Biochemist: The target is an N-acetyltransferase from Bacteroidota: MDTYNIILELDERGHGAFFLNDDQEKVGEMVVAITATRLTVYHTEINPEYEGKGLSKLLLEAMVAHARQKKLMVIPLCAYVHTQFKRHPEQYNDIWLH

The starting binder is a nanobody of 126 residues: QVQLVESGGALVQPGGSLRLSCAASGFISSITATRWYRQAPGKEREWVAAIISSDGETTYEDSVKGRFTISRDDARNTVYLQMNSLKPEDTAVYYCAAQSLDIDPESNTYTFYLHWGQGTQVTVSS

Computed backbone of the complex, before any changes:
């Protein structure tokens, strides 16, 4: 059974990552900084053995869900997230801080 | 609960075509993607294709690119897999799986679950 869990872990200063796991195996991460009003994405990475399976989309979906739930505006410094926001502006304009 | 019913599996000759259907019912508003998997006898289940609910983006496993096309009909809550240029190695039980997202804000946990259909048999043989 394929179940993917993403856990957001932040230190006391709001720095951390969304961690993608397959069962207990680390698959990838999305490195962020979160304030009361903003979510900055610095980096998205999928371990090479898991590439080509569309798994970075799960990290994107989790981050977007978090931003909407917490009413955060997203600063996509990460190339992957920036490209996704540019490709689908009607989906992400509500949370995209230009 | 999401319920999925696959249909369209059959015996076909090499080079032939089939269209598989995956009809979804129940609590479908939480579905974030629909995926096709297949399992050949004695093999592990492998991913074949996916379509993202929010934007319609599609992805394919390398061995089926150019031959298989995943698509959807939102009015019927149905996802299709059009399979062309079928080969004997495509013989498998094909499963659709609905991906849903569960959010636990207390633990900051985002869990993606797959909900499986019962499968439909595709046999490619002369």
């Amino acid at each position: 059974m394929d179940t993917y869990n993403i856990i957001l872990e932040l230190d006391e200063r709001g720095h951390g990552a969304f961690f993608l796991n397959d069962d207990q195996e680390k698959v990838g991460e999305m490195v962020v900084a979160i304030t009361a009003t903003r979510l900055t994405v610095y980096h998205t990475e999928i371990n090479p053995e898991y590439e080509g399976k569309g798994l970075s989309k799960l990290l994107l979906e989790a981050m977007v869900a978090h931003a909407r739930q917490k009413k955060l505006m997203v600063i996509p410094l990460c190339a992957y997230v920036h490209t996704q926001f540019k490709r689908h502006p009607e989906q992400y304009n509500d949370i995209w801080l230009h | 609960q999401v319920q999925l019913v696959e249909s369209g599996g059959a015996l076909v000759q090499p080079g032939g075509s089939l269209r598989l259907s995956c009809a979804a019912s129940g609590f479908i508003s939480s579905i974030t993607a629909t995926r096709w998997y297949r399992q050949a006898p004695g093999k592990e289940r492998e991913w074949v294709a996916a379509i993202i609910s929010s934007d319609g983006e599609t992805t394919y496993e390398d061995s089926v690119k150019g031959r298989f096309t995943i698509s959807r009909d939102d009015a019927r809550n149905t996802v299709y897999l059009q399979m062309n240029s079928l080969k004997p190695e495509d013989t498998a039980v094909y499963y659709c799986a609905a991906q849903s997202l569960d959010i636990d804000p207390e633990s900051n946990t985002y869990t993606f679950y797959l909900h499986w259909g019962q499968g439909t048999q595709v046999t490619v043989s002369s």

Where do they meet?

Structural biologist: The binder's CDR3 pairs backbone to backbone with a target strand at Tyr4, Ile6 and Leu8, and reaches a helix bearing Leu58, Ala62 and His66. CDR2 sits by target Lys57 and His88. Numbering is sequential along each chain rather than by an antibody scheme. All structures and binding effects here are computed, and none has been tested experimentally.

Biochemist: The first trial changes Arg35 to Val in CDR1, where the arginine only grazes target Gly54 and Leu58. Is weaker binding predicted?

Structural biologist: No, comparable binding is predicted, and the starting design remains the incumbent, our best so far. Valine makes no lasting target contact, and binder Gln99 loses its hydrogen bond to target Glu61. The long, charged side chain seems dispensable here.

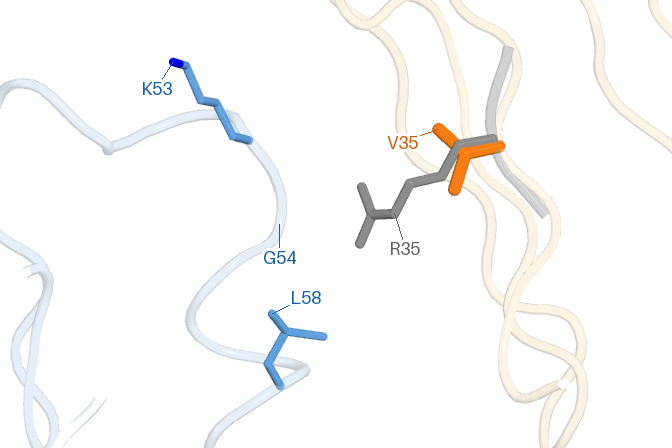
Arg35 to Val, with the old side chain gray, the new one orange, and target Lys53, Gly54 and Leu58 blue. These views use one predicted model apiece and draw its polar contacts as dashes; the text follows the consensus of the predictions, so the two can differ.

Biochemist: Tyr110 in CDR3 pairs with the backbone of target Ile6, rests against Ala62 and His66, and hydrogen-bonds to that histidine. Briefly, what is the expected effect of Tyr110 to Leu?

Structural biologist: It is expected to diminish binding greatly. No reliable bound arrangement emerges, so I can only infer that leucine cannot replace the broad, flat ring.

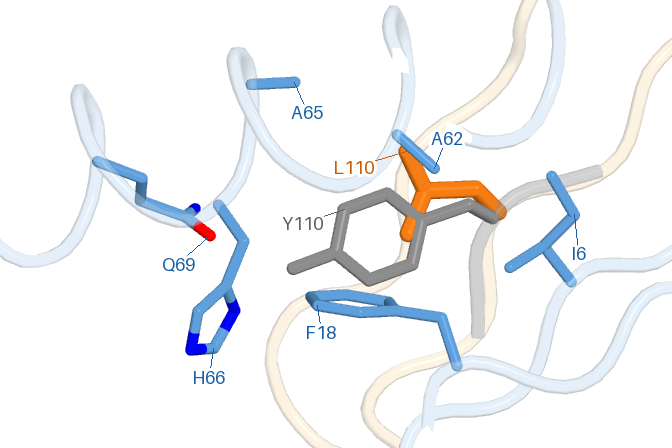
Tyr110 to Leu, with target Ile6, Phe18, Ala62 and His66.

Biochemist: Would Arg35 to Ala, at that light contact with target Gly54 and Leu58, hurt the binder's grip?

Structural biologist: Yes, it is predicted to weaken binding. The binder's placement becomes uncertain. Since valine is tolerated, alanine may be too small to support the local structure.

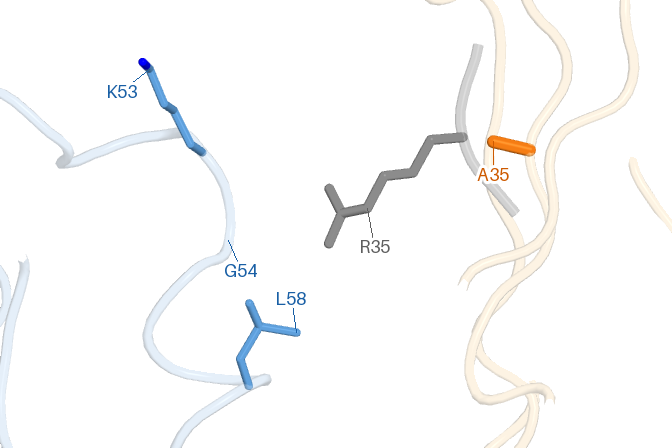
Arg35 to Ala, near target Lys53, Gly54 and Leu58.

Biochemist: Pro105 in CDR3 just brushes target Gln69. What's the likely effect of Pro105 to Phe?

Structural biologist: A predicted gain in binding, making this the incumbent. The ring lies against Gln69, plausibly covering helix surface that proline cannot reach. Elsewhere, binder Arg35 gains a hydrogen bond to the backbone of target Lys53, and binder Trp47 and Phe112 settle against target Gly52 and Tyr4, respectively. Binder Gln99 loses its bond to target Glu61, and binder Tyr110 its packing against target His66.

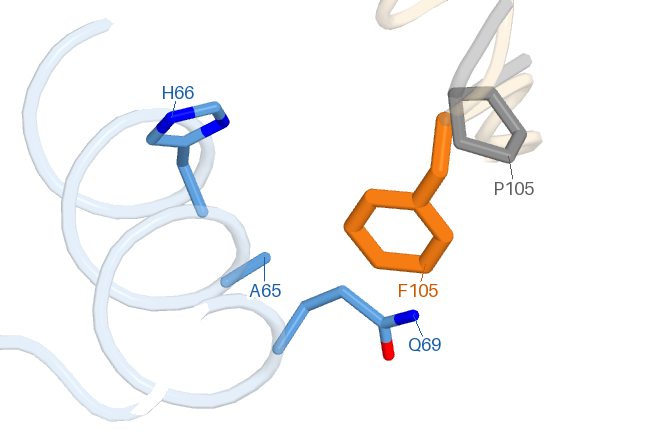
Pro105 to Phe, beside target Ala65, His66 and Gln69.

Biochemist: Asn108 in CDR3 leans on target Leu8, and their backbones are hydrogen-bonded. What happens to binding with Asn108 to Gly?

Structural biologist: It is predicted to go down. The backbone bond survives, but the packing against Leu8 disappears, although binder Tyr110 again nestles against target His66. Glycine may also loosen the loop.

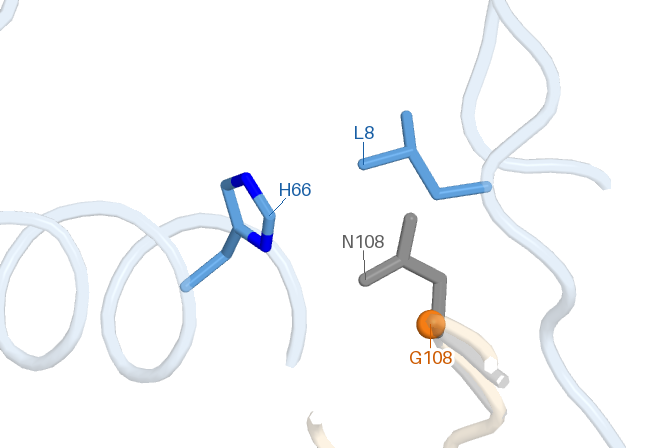
Asn108 to Gly, with target Leu8 and His66.

Biochemist: Binder Phe105 now lies against target Gln69. Is the Phe105 to Arg variant expected to bind less well than the incumbent?

Structural biologist: Yes, weaker binding is predicted. Arginine still contacts Gln69, but binder Arg35, Trp47 and Phe112 lose the contacts that came with phenylalanine, while Tyr110 regains its packing against target His66. The ring may influence how the whole binder sits.

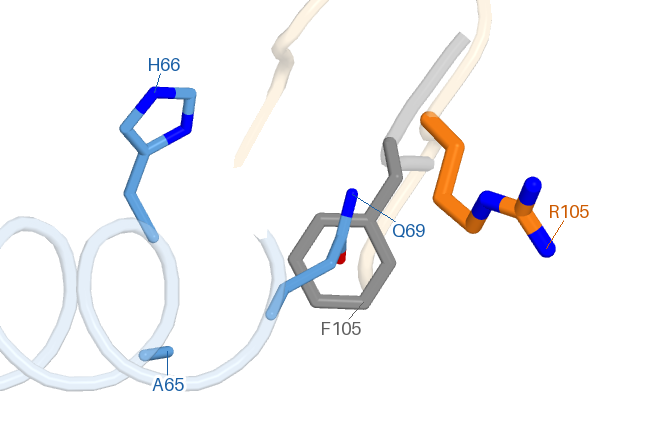
Phe105 to Arg, beside target Ala65, His66 and Gln69.

Biochemist: What effect is expected from Asn108 to Leu, where the binder packs and pairs with target Leu8?

Structural biologist: Diminished binding is expected. Leucine keeps both the backbone bond and the packing, so the contacts don't explain it. Perhaps asparagine better suits the loop's shape.

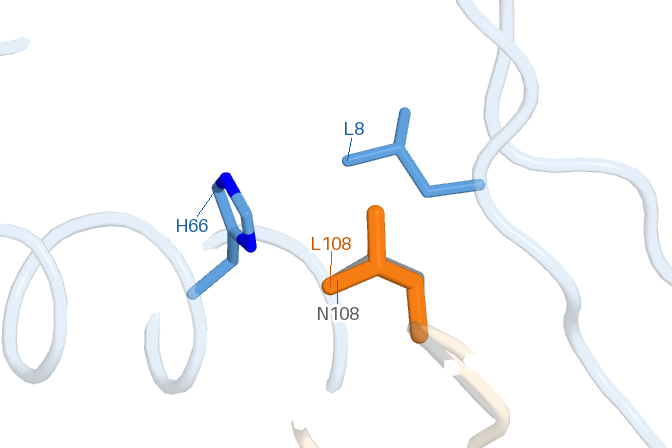
Asn108 to Leu, with target Leu8 and His66.

Biochemist: In the incumbent, Arg35 hydrogen-bonds to the backbone of target Lys53. Would Arg35 to Asn loosen the binder's hold?

Structural biologist: Yes, the modelled hold weakens. Asparagine has no persistent target contact, binder Trp47 loses its packing against target Gly52 and Lys53, and binder Phe112 against target Tyr4. Valine is tolerated in the starting design without reaching the target, so support for neighbouring residues may matter more than the hydrogen bond.

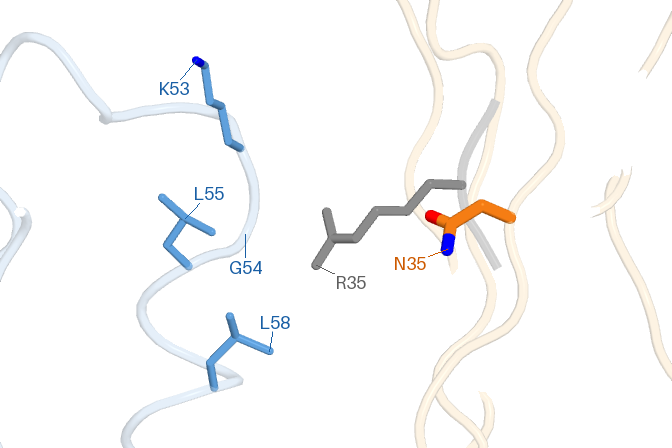
Arg35 to Asn, near target Lys53, Gly54, Leu55 and Leu58.

Biochemist: Leu114 in CDR3 rests against target Asp2 and pairs with its backbone. What's the likely effect of Leu114 to Lys?

Structural biologist: A large predicted loss. Lysine still touches Asp2, but the backbone bond goes, as do binder Arg35's bond to target Lys53 and binder Trp47's contact with target Gly52. An opposite charge apparently cannot make up for disturbed backbone pairing.

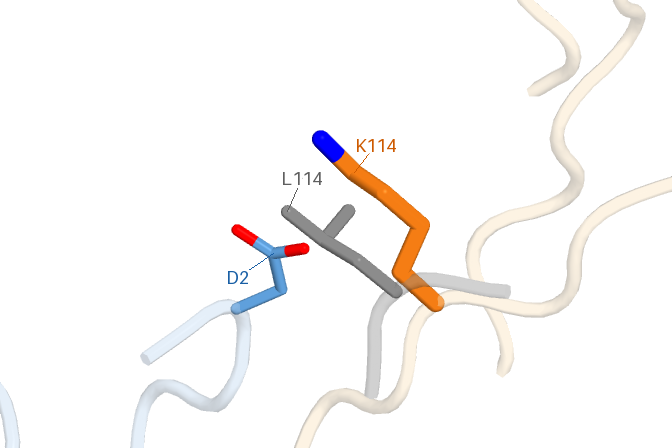
Leu114 to Lys, beside target Asp2.

Biochemist: And what happens with Asn108 to Ile, again at the binder's contact with target Leu8?

Structural biologist: Predicted binding falls steeply. Isoleucine keeps the Leu8 interactions, and both it and binder Tyr110 pack against target His66, so lost contacts are no explanation. With glycine and leucine also worse, I suspect the loop prefers a conformation that asparagine adopts readily and a beta-branched residue especially resists.

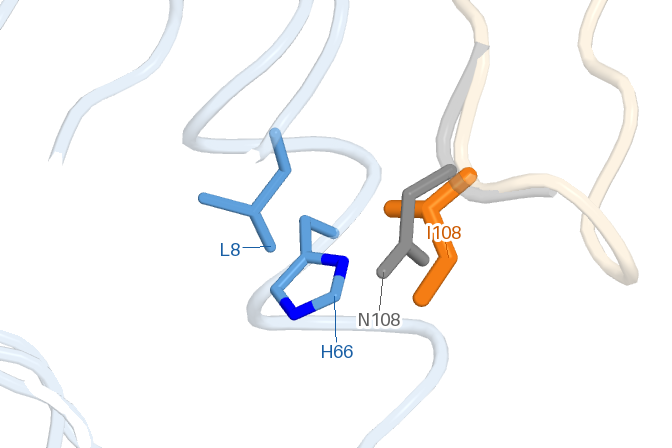
Asn108 to Ile, with target Leu8 and His66.

Biochemist: Binder Tyr110 now sits against target Ile6, Phe18 and Ala62 and hydrogen-bonds to His66. Is weaker binding expected from Tyr110 to Phe?

Structural biologist: No, comparable binding is expected, and the incumbent keeps tyrosine. Phenylalanine preserves that packing and the backbone pairing with Ile6, and rests against His66 without the hydrogen bond. This suggests the ring matters more than its hydroxyl.

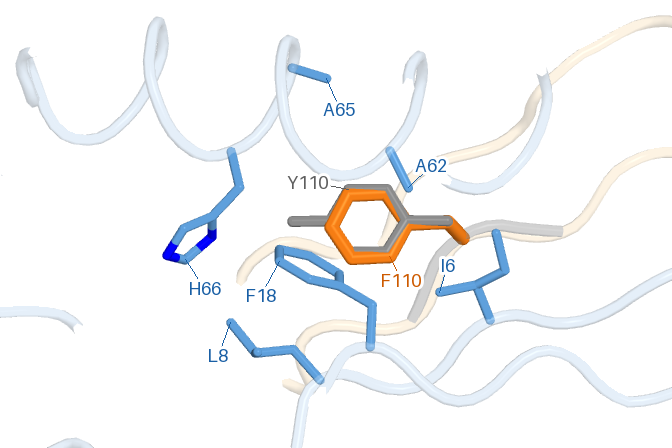
Tyr110 to Phe, among target Ile6, Leu8, Phe18, Ala62 and His66.

Biochemist: Thr59 in CDR2 skims target Lys53 and Gly54. In short, what should we expect from Thr59 to Gln?

Structural biologist: It is expected to enhance binding, and it joins Phe105 in the incumbent. Glutamine only brushes target Gly54 and Lys57. Binder Arg35 loses its bond to target Lys53, and binder Phe112 and Leu114 their packing against target Tyr4 and Asp2. The contacts leave this gain unexplained.

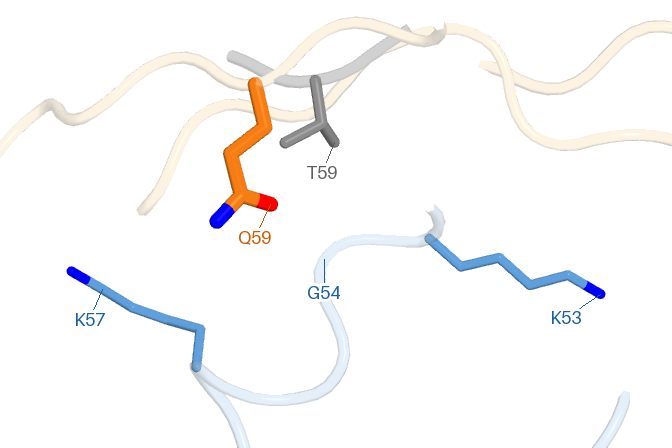
Thr59 to Gln, near target Lys53, Gly54 and Lys57.

Biochemist: Tyr113 in CDR3 lies against target Thr3. Would Tyr113 to Ser hurt the grip?

Structural biologist: No, it is predicted to improve it, and the substitution is carried forward. Serine makes only glancing contact with target Asp2 and Thr3, so no new interaction accounts for that. A smaller side chain might let the paired strands settle more comfortably.

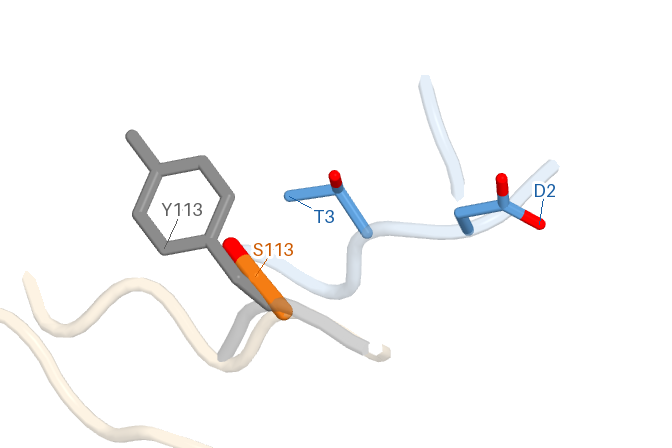
Tyr113 to Ser, beside target Asp2 and Thr3.

Biochemist: Ile52 in CDR2 presses against target Lys57. What's the likely effect of Ile52 to Ala?

Structural biologist: A loss in predicted binding. Alanine hardly reaches target Lys57 and Glu61, though binder Glu57 gains packing against target His88. Isoleucine probably supplies a nonpolar rest for the lysine's hydrocarbon stem.

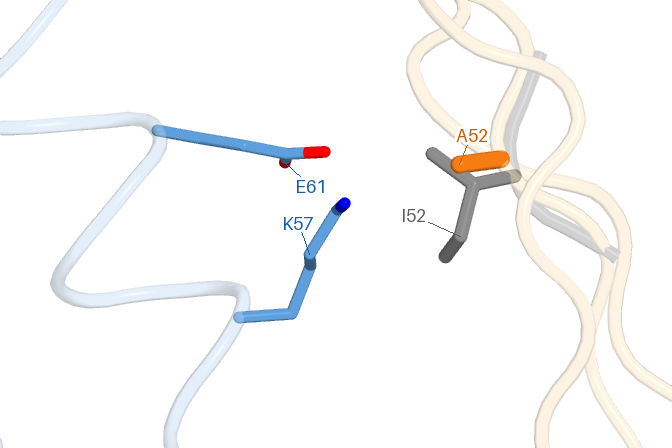
Ile52 to Ala, with target Lys57 and Glu61.

Biochemist: Glu57 in CDR2 forms salt bridges with target Lys57 and Arg87 and a hydrogen bond with His88. What happens with Glu57 to Ser?

Structural biologist: Binding is predicted to drop sharply. Serine hydrogen-bonds to target Gln91 instead. Binder Asp55 loses its salt bridge to target Lys57 and its contact with His88, and binder Trp47 leaves target Gly52, although binder Gln99 regains its bond to target Glu61. The carboxylate seems to anchor CDR2 on this basic patch.

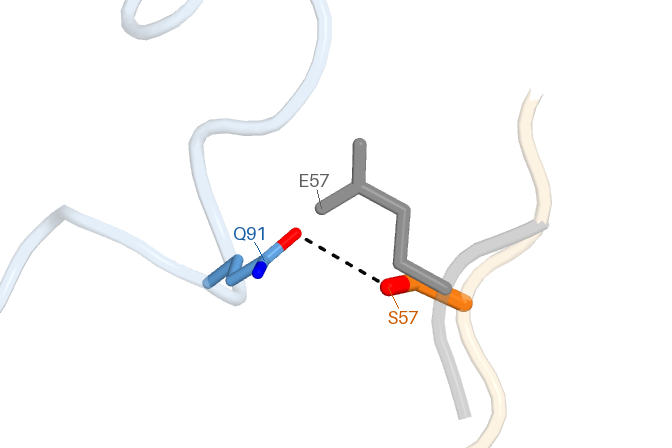
Glu57 to Ser, with the old binder laid onto the new pose and target Gln91 shown.

Biochemist: Binder Tyr110 still contacts target Ile6, Phe18, Ala62 and His66. Is weaker binding predicted for Tyr110 to Leu in the present incumbent?

Structural biologist: Yes, far weaker binding is predicted. Again the binder cannot be placed reliably. Given that phenylalanine is tolerated, this surface between strand and helix appears to need an aromatic ring.

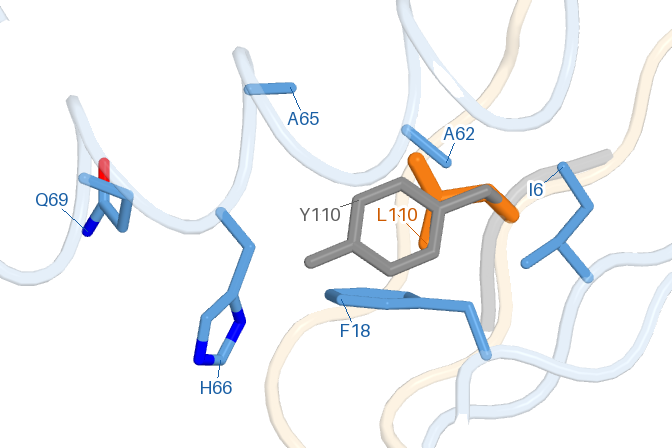
Tyr110 to Leu, among target Ile6, Phe18, Ala62 and His66.

Biochemist: Binder Ser113 only grazes target Asp2 and Thr3. What is the expected effect of Ser113 to Gly?

Structural biologist: It is expected to diminish binding severely. Glycine holds no stable target contact. Binder Trp47 loses its packing against target Gly52, and binder Glu57 and Trp116 their hydrogen bonds to target His88 and Asp2, respectively. Although serine improves on tyrosine, removing the side chain altogether may make the strand too flexible.

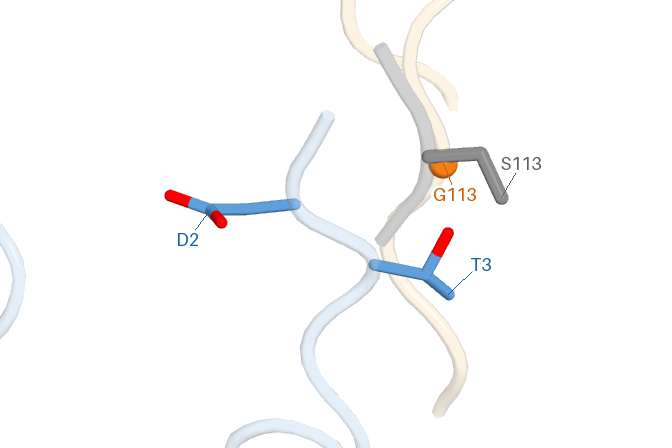
Ser113 to Gly, beside target Asp2 and Thr3.

Biochemist: Phe112 in CDR3 pairs with the backbone of target Tyr4 and nestles against Ile6 and Leu58. Would Phe112 to Lys hurt the grip?

Structural biologist: Yes, it is predicted to weaken it greatly. There is no trustworthy complex to inspect, but placing a charge against those nonpolar residues is probably costly.

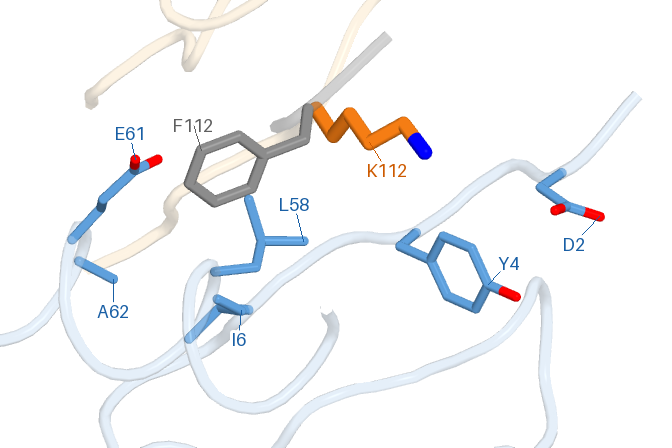
Phe112 to Lys, with target Tyr4, Ile6, Leu58 and Glu61.

Biochemist: What's the likely effect of Phe112 to Ile, replacing that same ring against target Ile6 and Leu58?

Structural biologist: A large loss is predicted. Isoleucine keeps the backbone bond and touches target Tyr4, Ile6 and Leu58, while binder Glu57 loses its hydrogen bond to target His88. Local contacts hardly explain so large a drop, but hydrophobicity alone seems insufficient without the ring's size and shape.

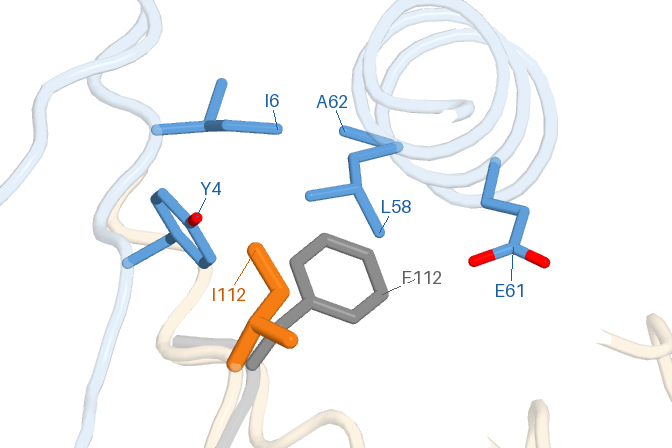
Phe112 to Ile, with target Tyr4, Ile6, Leu58 and Ala62.

Biochemist: Which design ranks highest overall?

Structural biologist: The one combining Thr59 to Gln, Pro105 to Phe and Tyr113 to Ser. Its interface is modelled with confidence, and it is predicted to bind far better than the start.

Its sequence is: QVQLVESGGALVQPGGSLRLSCAASGFISSITATRWYRQAPGKEREWVAAIISSDGETQYEDSVKGRFTISRDDARNTVYLQMNSLKPEDTAVYYCAAQSLDIDFESNTYTFSLHWGQGTQVTVSS

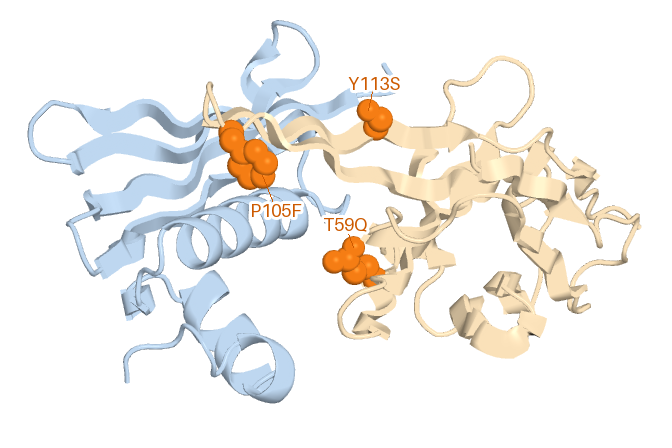
The whole final complex, with the target pale blue, the binder pale orange, and binder Gln59, Phe105 and Ser113 as orange spheres.

Biochemist: So what does this target want from a binder?

Structural biologist: The predictions favor a CDR3 whose residues 108, 110, 112 and 114 pair with the backbone of target Leu8, Ile6, Tyr4 and Asp2. They favor aromatic side chains alongside that pairing: tyrosine or phenylalanine at 110 against target Ile6, Phe18 and Ala62, phenylalanine at 112 against target Ile6 and Leu58, and phenylalanine at 105 against target Gln69.

In CDR2, they favor acidic Glu57, accompanied by Asp55, facing the target's patch of Lys57, Arg87 and His88, with nonpolar bulk at binder position 52. Framework Trp47 and Trp116 add contacts, though no trial varies them. For less evident reasons, the binder also fares best with glutamine at 59, asparagine at 108 and serine at 113, while position 35 accepts arginine or, in the starting design, valine.

The predictions argue against alanine or asparagine at binder position 35, glycine at 108 or 113, leucine or isoleucine at 108, and lysine at 112 or 114. They also disfavor trimming Ile52, removing the charge of Glu57, or exchanging the rings at 105, 110 and 112 for the nonaromatic side chains tried.